Biochemist: A phenylalanine lies in a helix at this site, with lysines close by. What meets it? The target is bacterial dihydrofolate reductase, and the binder is a nanobody.

Target: MTQPRITLIAAVSENGVIGRDLDMPWKLSTDLKRFKALTMGKPMIMGRKTFESIGKPLPGRETIVLTRDGAFSAEGVHVAHTWEEAVAKGEELAGKAGADAVAVAGGAEIYALALPHVQTLFLTQVHTALEGDAVFPSFDRSQFREVKREDHPQGPDDEHPFTFIDLERRR

Starting nanobody: QVQLQESGGGLVQAGGSLRLSCAASGSISIFNILGWYRQAPGKQRELVAVIIGGRIRYADSVKGRFTISRDNAKNTVYLQMDSLRPEDTAVYYCNARRPLDPDDDYWGQGTQVTVSS

A model of the two together, with the target as the first chain:
Amino acid sequence: MTQPRITLIAAVSENGVIGRDLDMPWKLSTDLKRFKALTMGKPMIMGRKTFESIGKPLPGRETIVLTRDGAFSAEGVHVAHTWEEAVAKGEELAGKAGADAVAVAGGAEIYALALPHVQTLFLTQVHTALEGDAVFPSFDRSQFREVKREDHPQGPDDEHPFTFIDLERRR
Amino acid sequence: QVQLQESGGGLVQAGGSLRLSCAASGSISIFNILGWYRQAPGKQRELVAVIIGGRIRYADSVKGRFTISRDNAKNTVYLQMDSLRPEDTAVYYCNARRPLDPDDDYWGQGTQVTVSS
Repeated sequence: MTQPRITLIAAVSENGVIGRDLDMPWKLSTDLKRFKALTMGKPMIMGRKTFESIGKPLPGRETIVLTRDGAFSAEGVHVAHTWEEAVAKGEELAGKAGADAVAVAGGAEIYALALPHVQTLFLTQVHTALEGDAVFPSFDRSQFREVKREDHPQGPDDEHPFTFIDLERRR
Repeated sequence: QVQLQESGGGLVQAGGSLRLSCAASGSISIFNILGWYRQAPGKQRELVAVIIGGRIRYADSVKGRFTISRDNAKNTVYLQMDSLRPEDTAVYYCNARRPLDPDDDYWGQGTQVTVSS
């Protein structure tokens, strides 16, 4: 029985901004297509505010909402109240789906909880500085090696140029 | 699937006003992001104005002159354009989308705005 990896997907501006709850400070259609490709068929862990900004479970991906609110519920999602509960549910769902990963999608608090446990970070460096109150948590980057870098000029449906950066945790 | 149709474009003299409308074939209340973009000949499409949740963002070039609004009961997004300038000449596109879902990202066909000096 192969235990699934924990992956993390985030887009981060030059000054560390990842957005605000319902605010997406940029539109990067190329990055959204990559997000879908990286998460399709995999369970996803996200915070309540991130889920509420989407407004529904994303098709083709089981949703686990990690929240301290014991009364929170929503149709079509799994609710967890600790990181350990979220991971256990994610591993169960991944096993049922034959998925090799459980994906973590924001926000900042959820990223901070996940970072000590993730094997792979799929980062999009957005080449602009933007106003925002949600920032990506600091982490010890020396624990990871860069395994892929792909520079993208601003495309016709992208508001900014960006770089995809894949980091793998060192053994 | 939602269809978006822009209207209200046309020819206007500099200093004039236009109001663009974007009618949706379904409810717009389900979209967290509603916006107007424009594309001048030979240029990339650029943001004009966007409603994201409860916040509004404008391009610097239109701040103070343009106002975005929505009417959920009519499933319509508006762009009021005042103090128009020749550099506002472009095709204006309406966009409605949800965060993190590229399949819920809808565009209209565009409406031409031409500002003469």

Structural biologist: That is the target's Phe35, numbering each chain sequentially rather than by an antibody scheme. The binder's CDR3 lays Leu100 against it, while nearby aspartates pair with the target's Lys27, Lys36 and Lys56. Every structure and binding change here is computed, with no measurement to confirm it.

Biochemist: One mutant combines Arg55→Lys and Arg57→Trp in CDR2 with Leu100→Ser. True or false: it is predicted to bind about as well as the starting design.

Structural biologist: False; predicted binding is far worse. Originally Arg55 pairs with the target's Asp23, Arg57 engages its Glu159 and Pro25 backbone, and Leu100 covers its Phe35 and Ile54. The mutant has no reliable pose. Small, polar serine probably suits that greasy patch poorly, but any of the substitutions could be responsible.

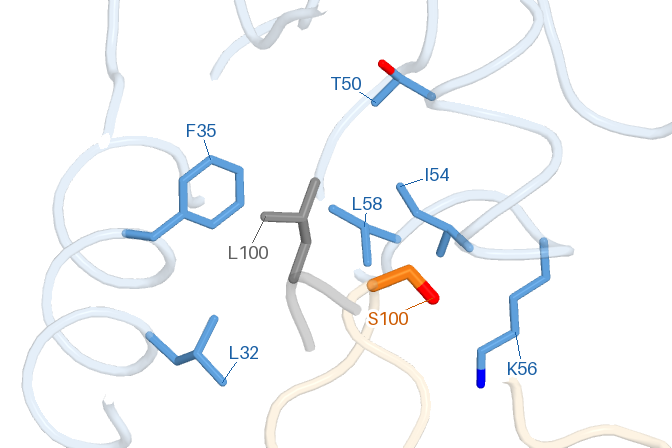
Leu100→Ser overlaid on the earlier pose near the target's Phe35 and Ile54, with the old side chain gray, the new one orange and target residues blue. In every panel, a dashed line is a polar contact in that particular model; the text follows the consensus of the predictions, so the two can differ.

Biochemist: How would you characterise Arg55→Tyr with Leu100→Ile?

Structural biologist: Greatly impaired binding, by prediction, and again the placement is uncertain. Tyrosine lacks the charge to pair with the target's Asp23, and isoleucine, though hydrophobic, branches closer to the backbone than leucine. Either could matter.

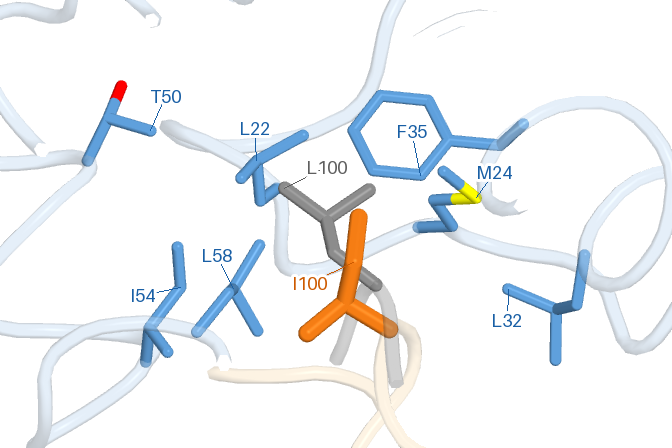
Leu100→Ile beside the target's Leu32, Phe35, Ile54 and Leu58.

Biochemist: Does Asn95→Leu with Arg97→Pro, both in CDR3, reduce predicted affinity?

Structural biologist: Yes, sharply. Arg97 rests against the target's Lys27, which Asn95 only grazes, and no convincing complex emerges without them. Proline removes a long side chain and restricts the backbone, so it may distort the loop.

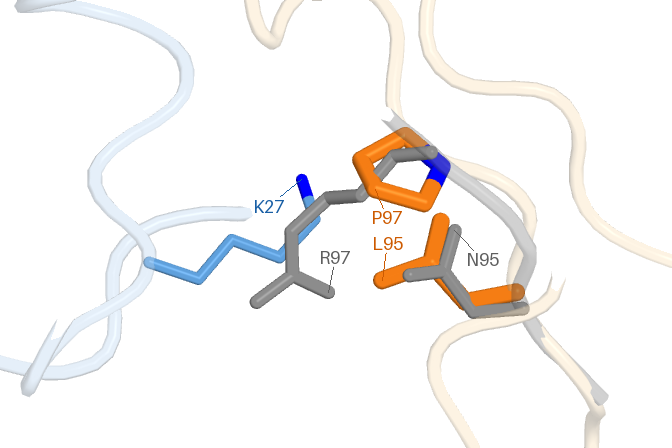
Arg97→Pro and Asn95→Leu superimposed on the earlier pose near the target's Lys27.

Biochemist: Phe31→Tyr adds a hydroxyl in CDR1. True or false: modelled binding stays about the same.

Structural biologist: False; it is predicted to bind better, and becomes the working design. The contacts don't explain why. Neither ring touches the target consistently, and the binder's Asn32 even loses its hydrogen bond to the target's Ser53 backbone.

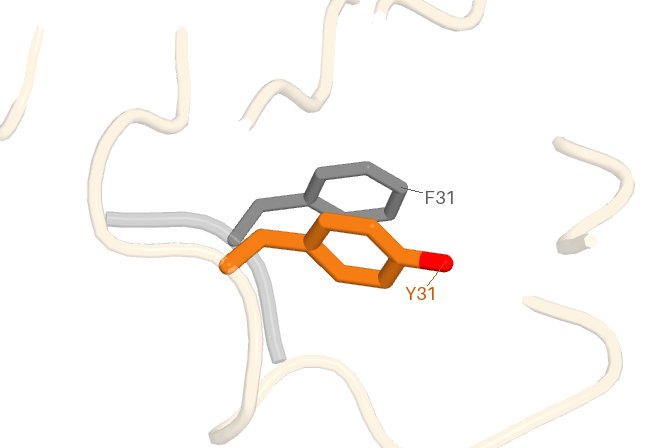
Phe31→Tyr, with no target residue near enough to draw.

Biochemist: On that background, how do you describe Ile52→Asp with Arg57→Met in CDR2?

Structural biologist: Predicted binding is impaired, so we keep the working design. Ile52 only brushes the target's Pro25; aspartate pairs with its Arg20 but sits near the like-charged Asp23. Methionine trades Arg57's salt bridge to the target's Glu159 for packing on Pro25. Elsewhere, the binder's Asn32 recovers its hydrogen bond, while Asp101 loses a salt bridge to the target's Lys56. The electrostatic costs may outweigh the gains.

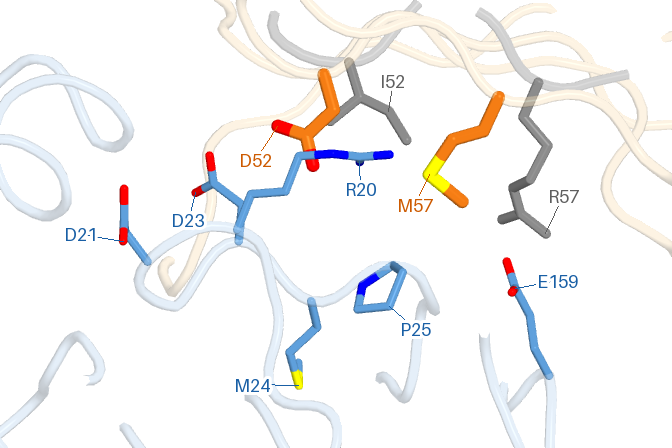
Ile52→Asp and Arg57→Met among the target's Arg20, Asp23, Pro25 and Glu159.

Biochemist: Does Asp103→Glu in CDR3 lower the computed affinity?

Structural biologist: Yes, it lowers it. Both acids pair with the target's Lys36, but the neighbours shift: the binder's Leu100 gains packing on the target's Leu32 and Leu58, while Pro102 loses its contact with Lys33. Perhaps the extra methylene seats the loop less well.

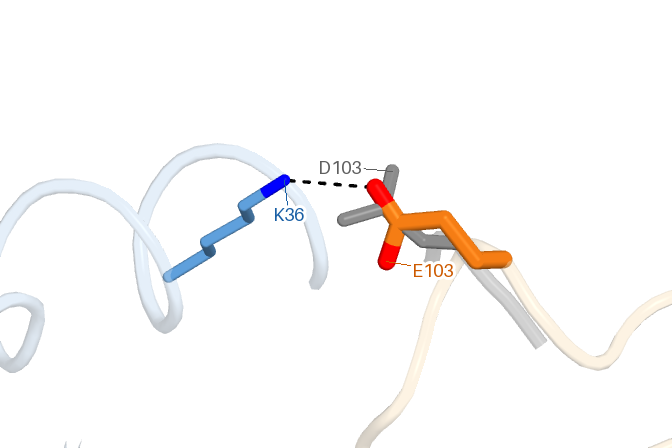
Asp103→Glu next to the target's Lys36.

Biochemist: Take Ile33→Pro in CDR1 with Pro99→Gly in CDR3. The claim is that predicted binding matches the working design's.

Structural biologist: False; it is expected to be far weaker, with no dependable binding geometry. Ile33 has no lasting target contact, whereas Pro99 lies against the target's Ser53 and Ile54. Stiffening one loop or loosening the other could disturb the binding surface.

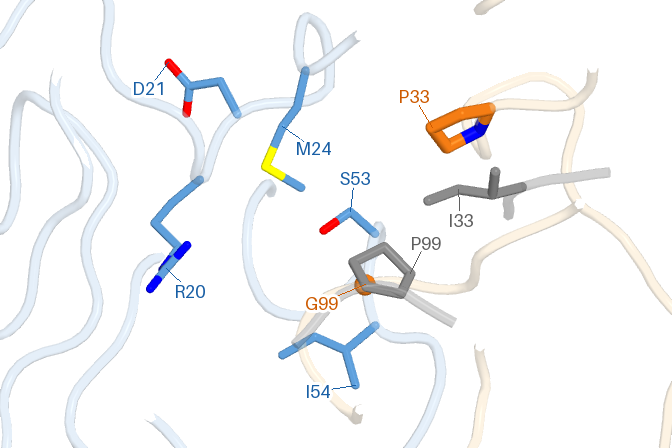
Pro99→Gly and Ile33→Pro, with the target's Arg20, Ser53 and Ile54.

Biochemist: What is the outcome for Asn32→Tyr with Pro99→Leu?

Structural biologist: Improved binding is predicted, and both substitutions enter the working design. Leucine keeps proline's packing on the target's Ser53 and Ile54. Tyr32 gives up asparagine's contact with Ser53, but the binder's Tyr31 now settles on the target's Ile54 and Gly55, and framework Tyr37 packs on its Glu159. The benefit may therefore be indirect, and neither substitution can be credited alone.

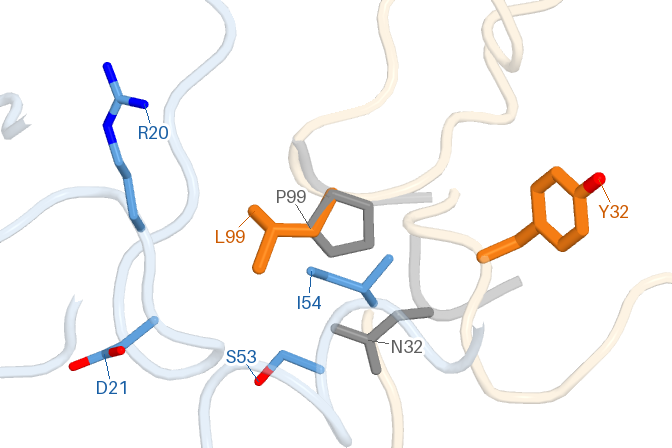
Pro99→Leu and Asn32→Tyr near the target's Ser53 and Ile54.

Biochemist: Does Ile52→Pro with Asp104→His in CDR3 weaken modelled binding?

Structural biologist: Yes, greatly, and the pose shifts. Position 52 moves from grazing the target's Pro25 to lying on Asp23. Histidine, largely neutral, loses Asp104's salt bridge to the target's Lys56 and finds no stable partner. The binder's Asp101 also lets go of Lys56 and Leu58, and Arg98 stops packing on the target's Ile54. Losing the acid plausibly loosens this stretch, though proline may contribute.

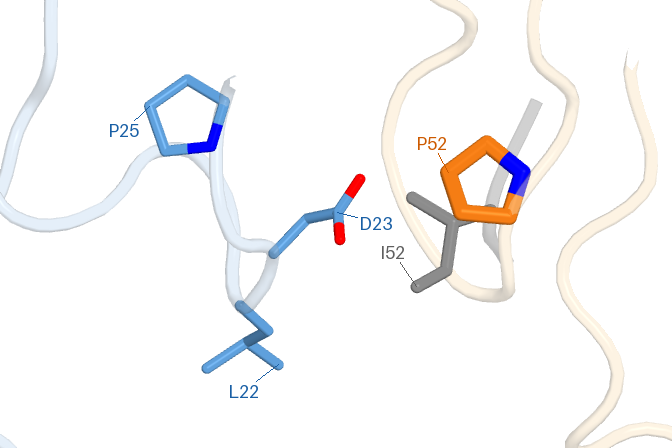
Ile52→Pro beside the target's Leu22, Asp23 and Pro25.

Biochemist: Arg97→Ser, Leu99→Tyr and Asp101→Thr all alter CDR3. True or false: predicted binding is about equal.

Structural biologist: False; the mutant is predicted to bind far worse. In the working design, Arg97 meets the target's Lys27, Leu99 its Ser53 and Ile54, and Asp101 its Lys56 and Leu58. The mutant cannot be placed with confidence, so lost reach, added bulk and lost charge all remain suspects.

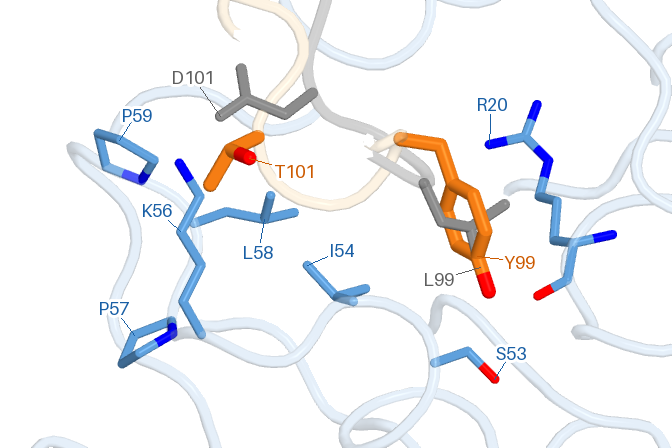
Leu99→Tyr and Asp101→Thr overlaid on the earlier pose by the target's Ser53, Ile54, Lys56 and Leu58.

Biochemist: How would you characterise Leu99→Pro, Pro102→Ile and Asp104→Glu together in CDR3?

Structural biologist: Improved binding, as computed, making this the working design. Ile102 keeps proline's contacts with the target's Leu32, Lys33 and Lys36, and also reaches Ser29. Glu104 preserves the salt bridge to its Lys56, while Pro99 retains Ser53 but leaves Ile54. The binder's Arg57 also gains a hydrogen bond to the target's Pro25 backbone. Fuller coverage of the helix is an attractive explanation, but the substitutions arrive together.

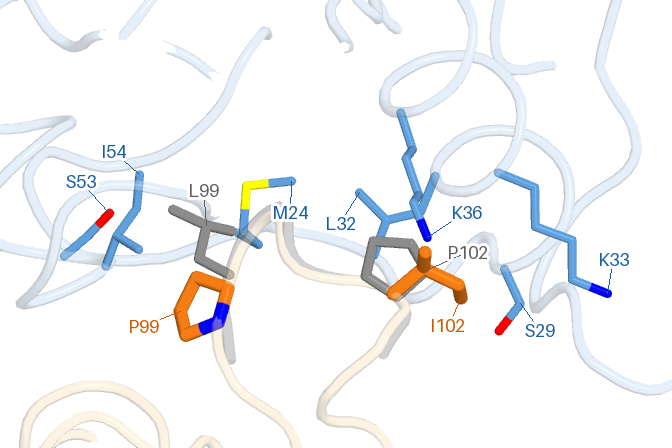
Pro102→Ile and Leu99→Pro with the target's Ser29, Leu32, Lys33, Lys36 and Ser53.

Biochemist: Do Arg57→Asn, Pro99→Leu and Ile102→Pro reduce the expected affinity?

Structural biologist: Yes, by a large margin. The shorter asparagine loses arginine's hydrogen bond to the target's Pro25 backbone, and Pro102 gives up the target's Ser29 and Lys33. Leu99 regains Ile54, apparently without compensating.

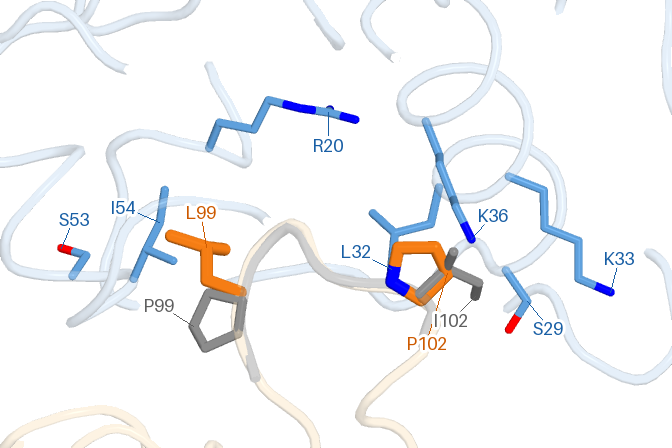
Ile102→Pro and Pro99→Leu near the target's Ser29, Lys33, Ser53 and Ile54.

Biochemist: Now just Arg57→Asn with Ile102→Pro. True or false: it ties with the working design in predicted binding.

Structural biologist: False; it is predicted to bind worse, though the drop is smaller. Asn57 scarcely reaches the target's Pro25, and Pro102 misses its Ser29. The binder's Gln44 loses a hydrogen bond to the target's Gln154 backbone, and Pro99 comes off Ser53. This mutant differs from the previous one only at position 99, suggesting that proline beats leucine in this background.

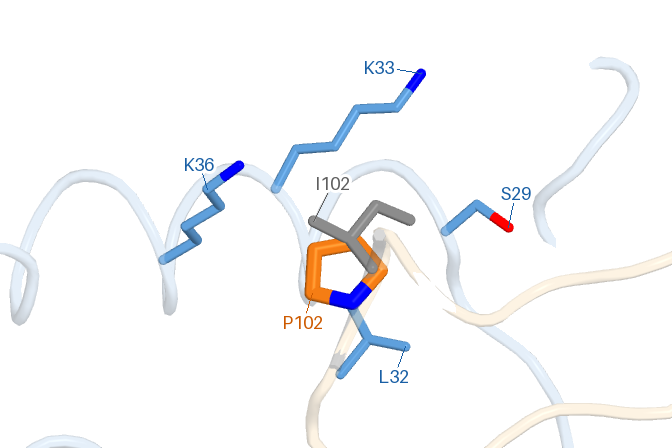
Ile102→Pro against the target's Ser29, Leu32, Lys33 and Lys36.

Biochemist: What is the outcome of Ile102→Leu alone?

Structural biologist: Severely impaired binding in the model. Leucine still touches the target's Leu32, Lys33 and Lys36 but, like proline, misses Ser29. That seems a small loss for so large an effect. Isoleucine's branching near the backbone may also help shape the loop.

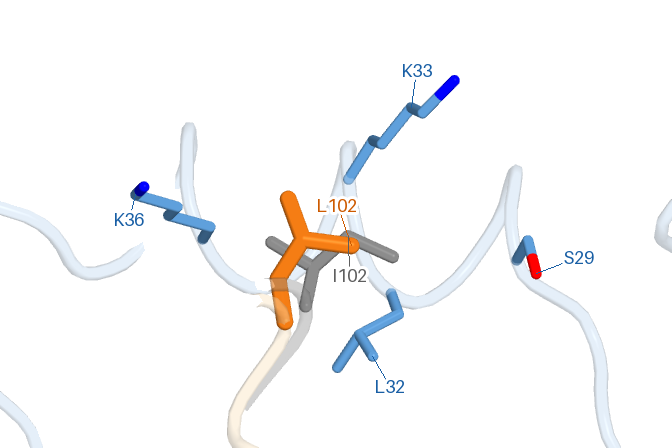
Ile102→Leu beside the target's Ser29, Leu32, Lys33 and Lys36.

Biochemist: Does Arg97→His reduce predicted affinity?

Structural biologist: Yes, drastically. Arginine lies along the target's Lys27, whereas histidine yields no trustworthy pose. Both arginine and lysine are positive, so the value probably lies in packing a long side chain or supporting CDR3. The mutants carrying proline or serine here fit that reading.

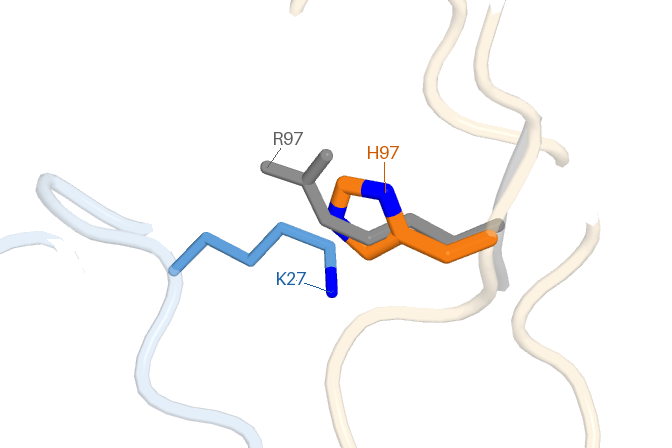
Arg97→His superimposed on the earlier pose near the target's Lys27.

Biochemist: Which design comes out best overall?

Structural biologist: The one carrying Phe31→Tyr, Asn32→Tyr, Pro102→Ile and Asp104→Glu, with position 99 back to proline. It is predicted to bind far better than the starting design, and its interface is modelled with confidence.

Final nanobody: QVQLQESGGGLVQAGGSLRLSCAASGSISIYYILGWYRQAPGKQRELVAVIIGGRIRYADSVKGRFTISRDNAKNTVYLQMDSLRPEDTAVYYCNARRPLDIDEDYWGQGTQVTVSS

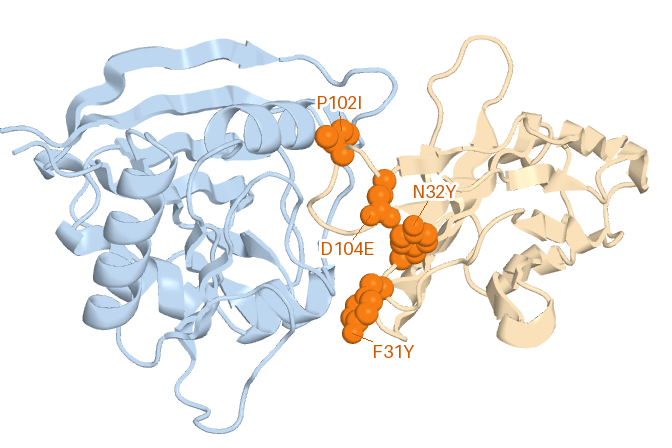
The final complex, with the target pale blue, the binder pale orange and side chains that differ from the start as orange spheres.

Biochemist: So what does this target want from a binder?

Structural biologist: The predictions favor a CDR3 with a hydrophobic centre and acidic surroundings. Leu100 covers the target's Phe35 and Ile54, and Ile102 spans its helix from Ser29 to Lys36. The binder's Asp101 and Glu104 pair with the target's Lys56, Asp103 with Lys36, and Asp105 with Lys27. The clearest preferences, each from a lone substitution, are arginine over histidine at 97, isoleucine over leucine at 102, aspartate over glutamate at 103, and tyrosine over phenylalanine at 31.

Around that core, the models favor keeping the binder's Arg55 for the target's Asp23 and Arg57 for its Pro25 backbone, although these only ever change alongside other residues. Framework Tyr37, Gln44 and Arg45 hold the target's Glu159, Gln154 and Asp157, respectively, but are never varied. The predictions argue against combinations that strip out those arginines or the CDR3 acids, or put proline at binder positions 33, 52 or 97. They also warn against assuming that a similar side chain will fit equally well.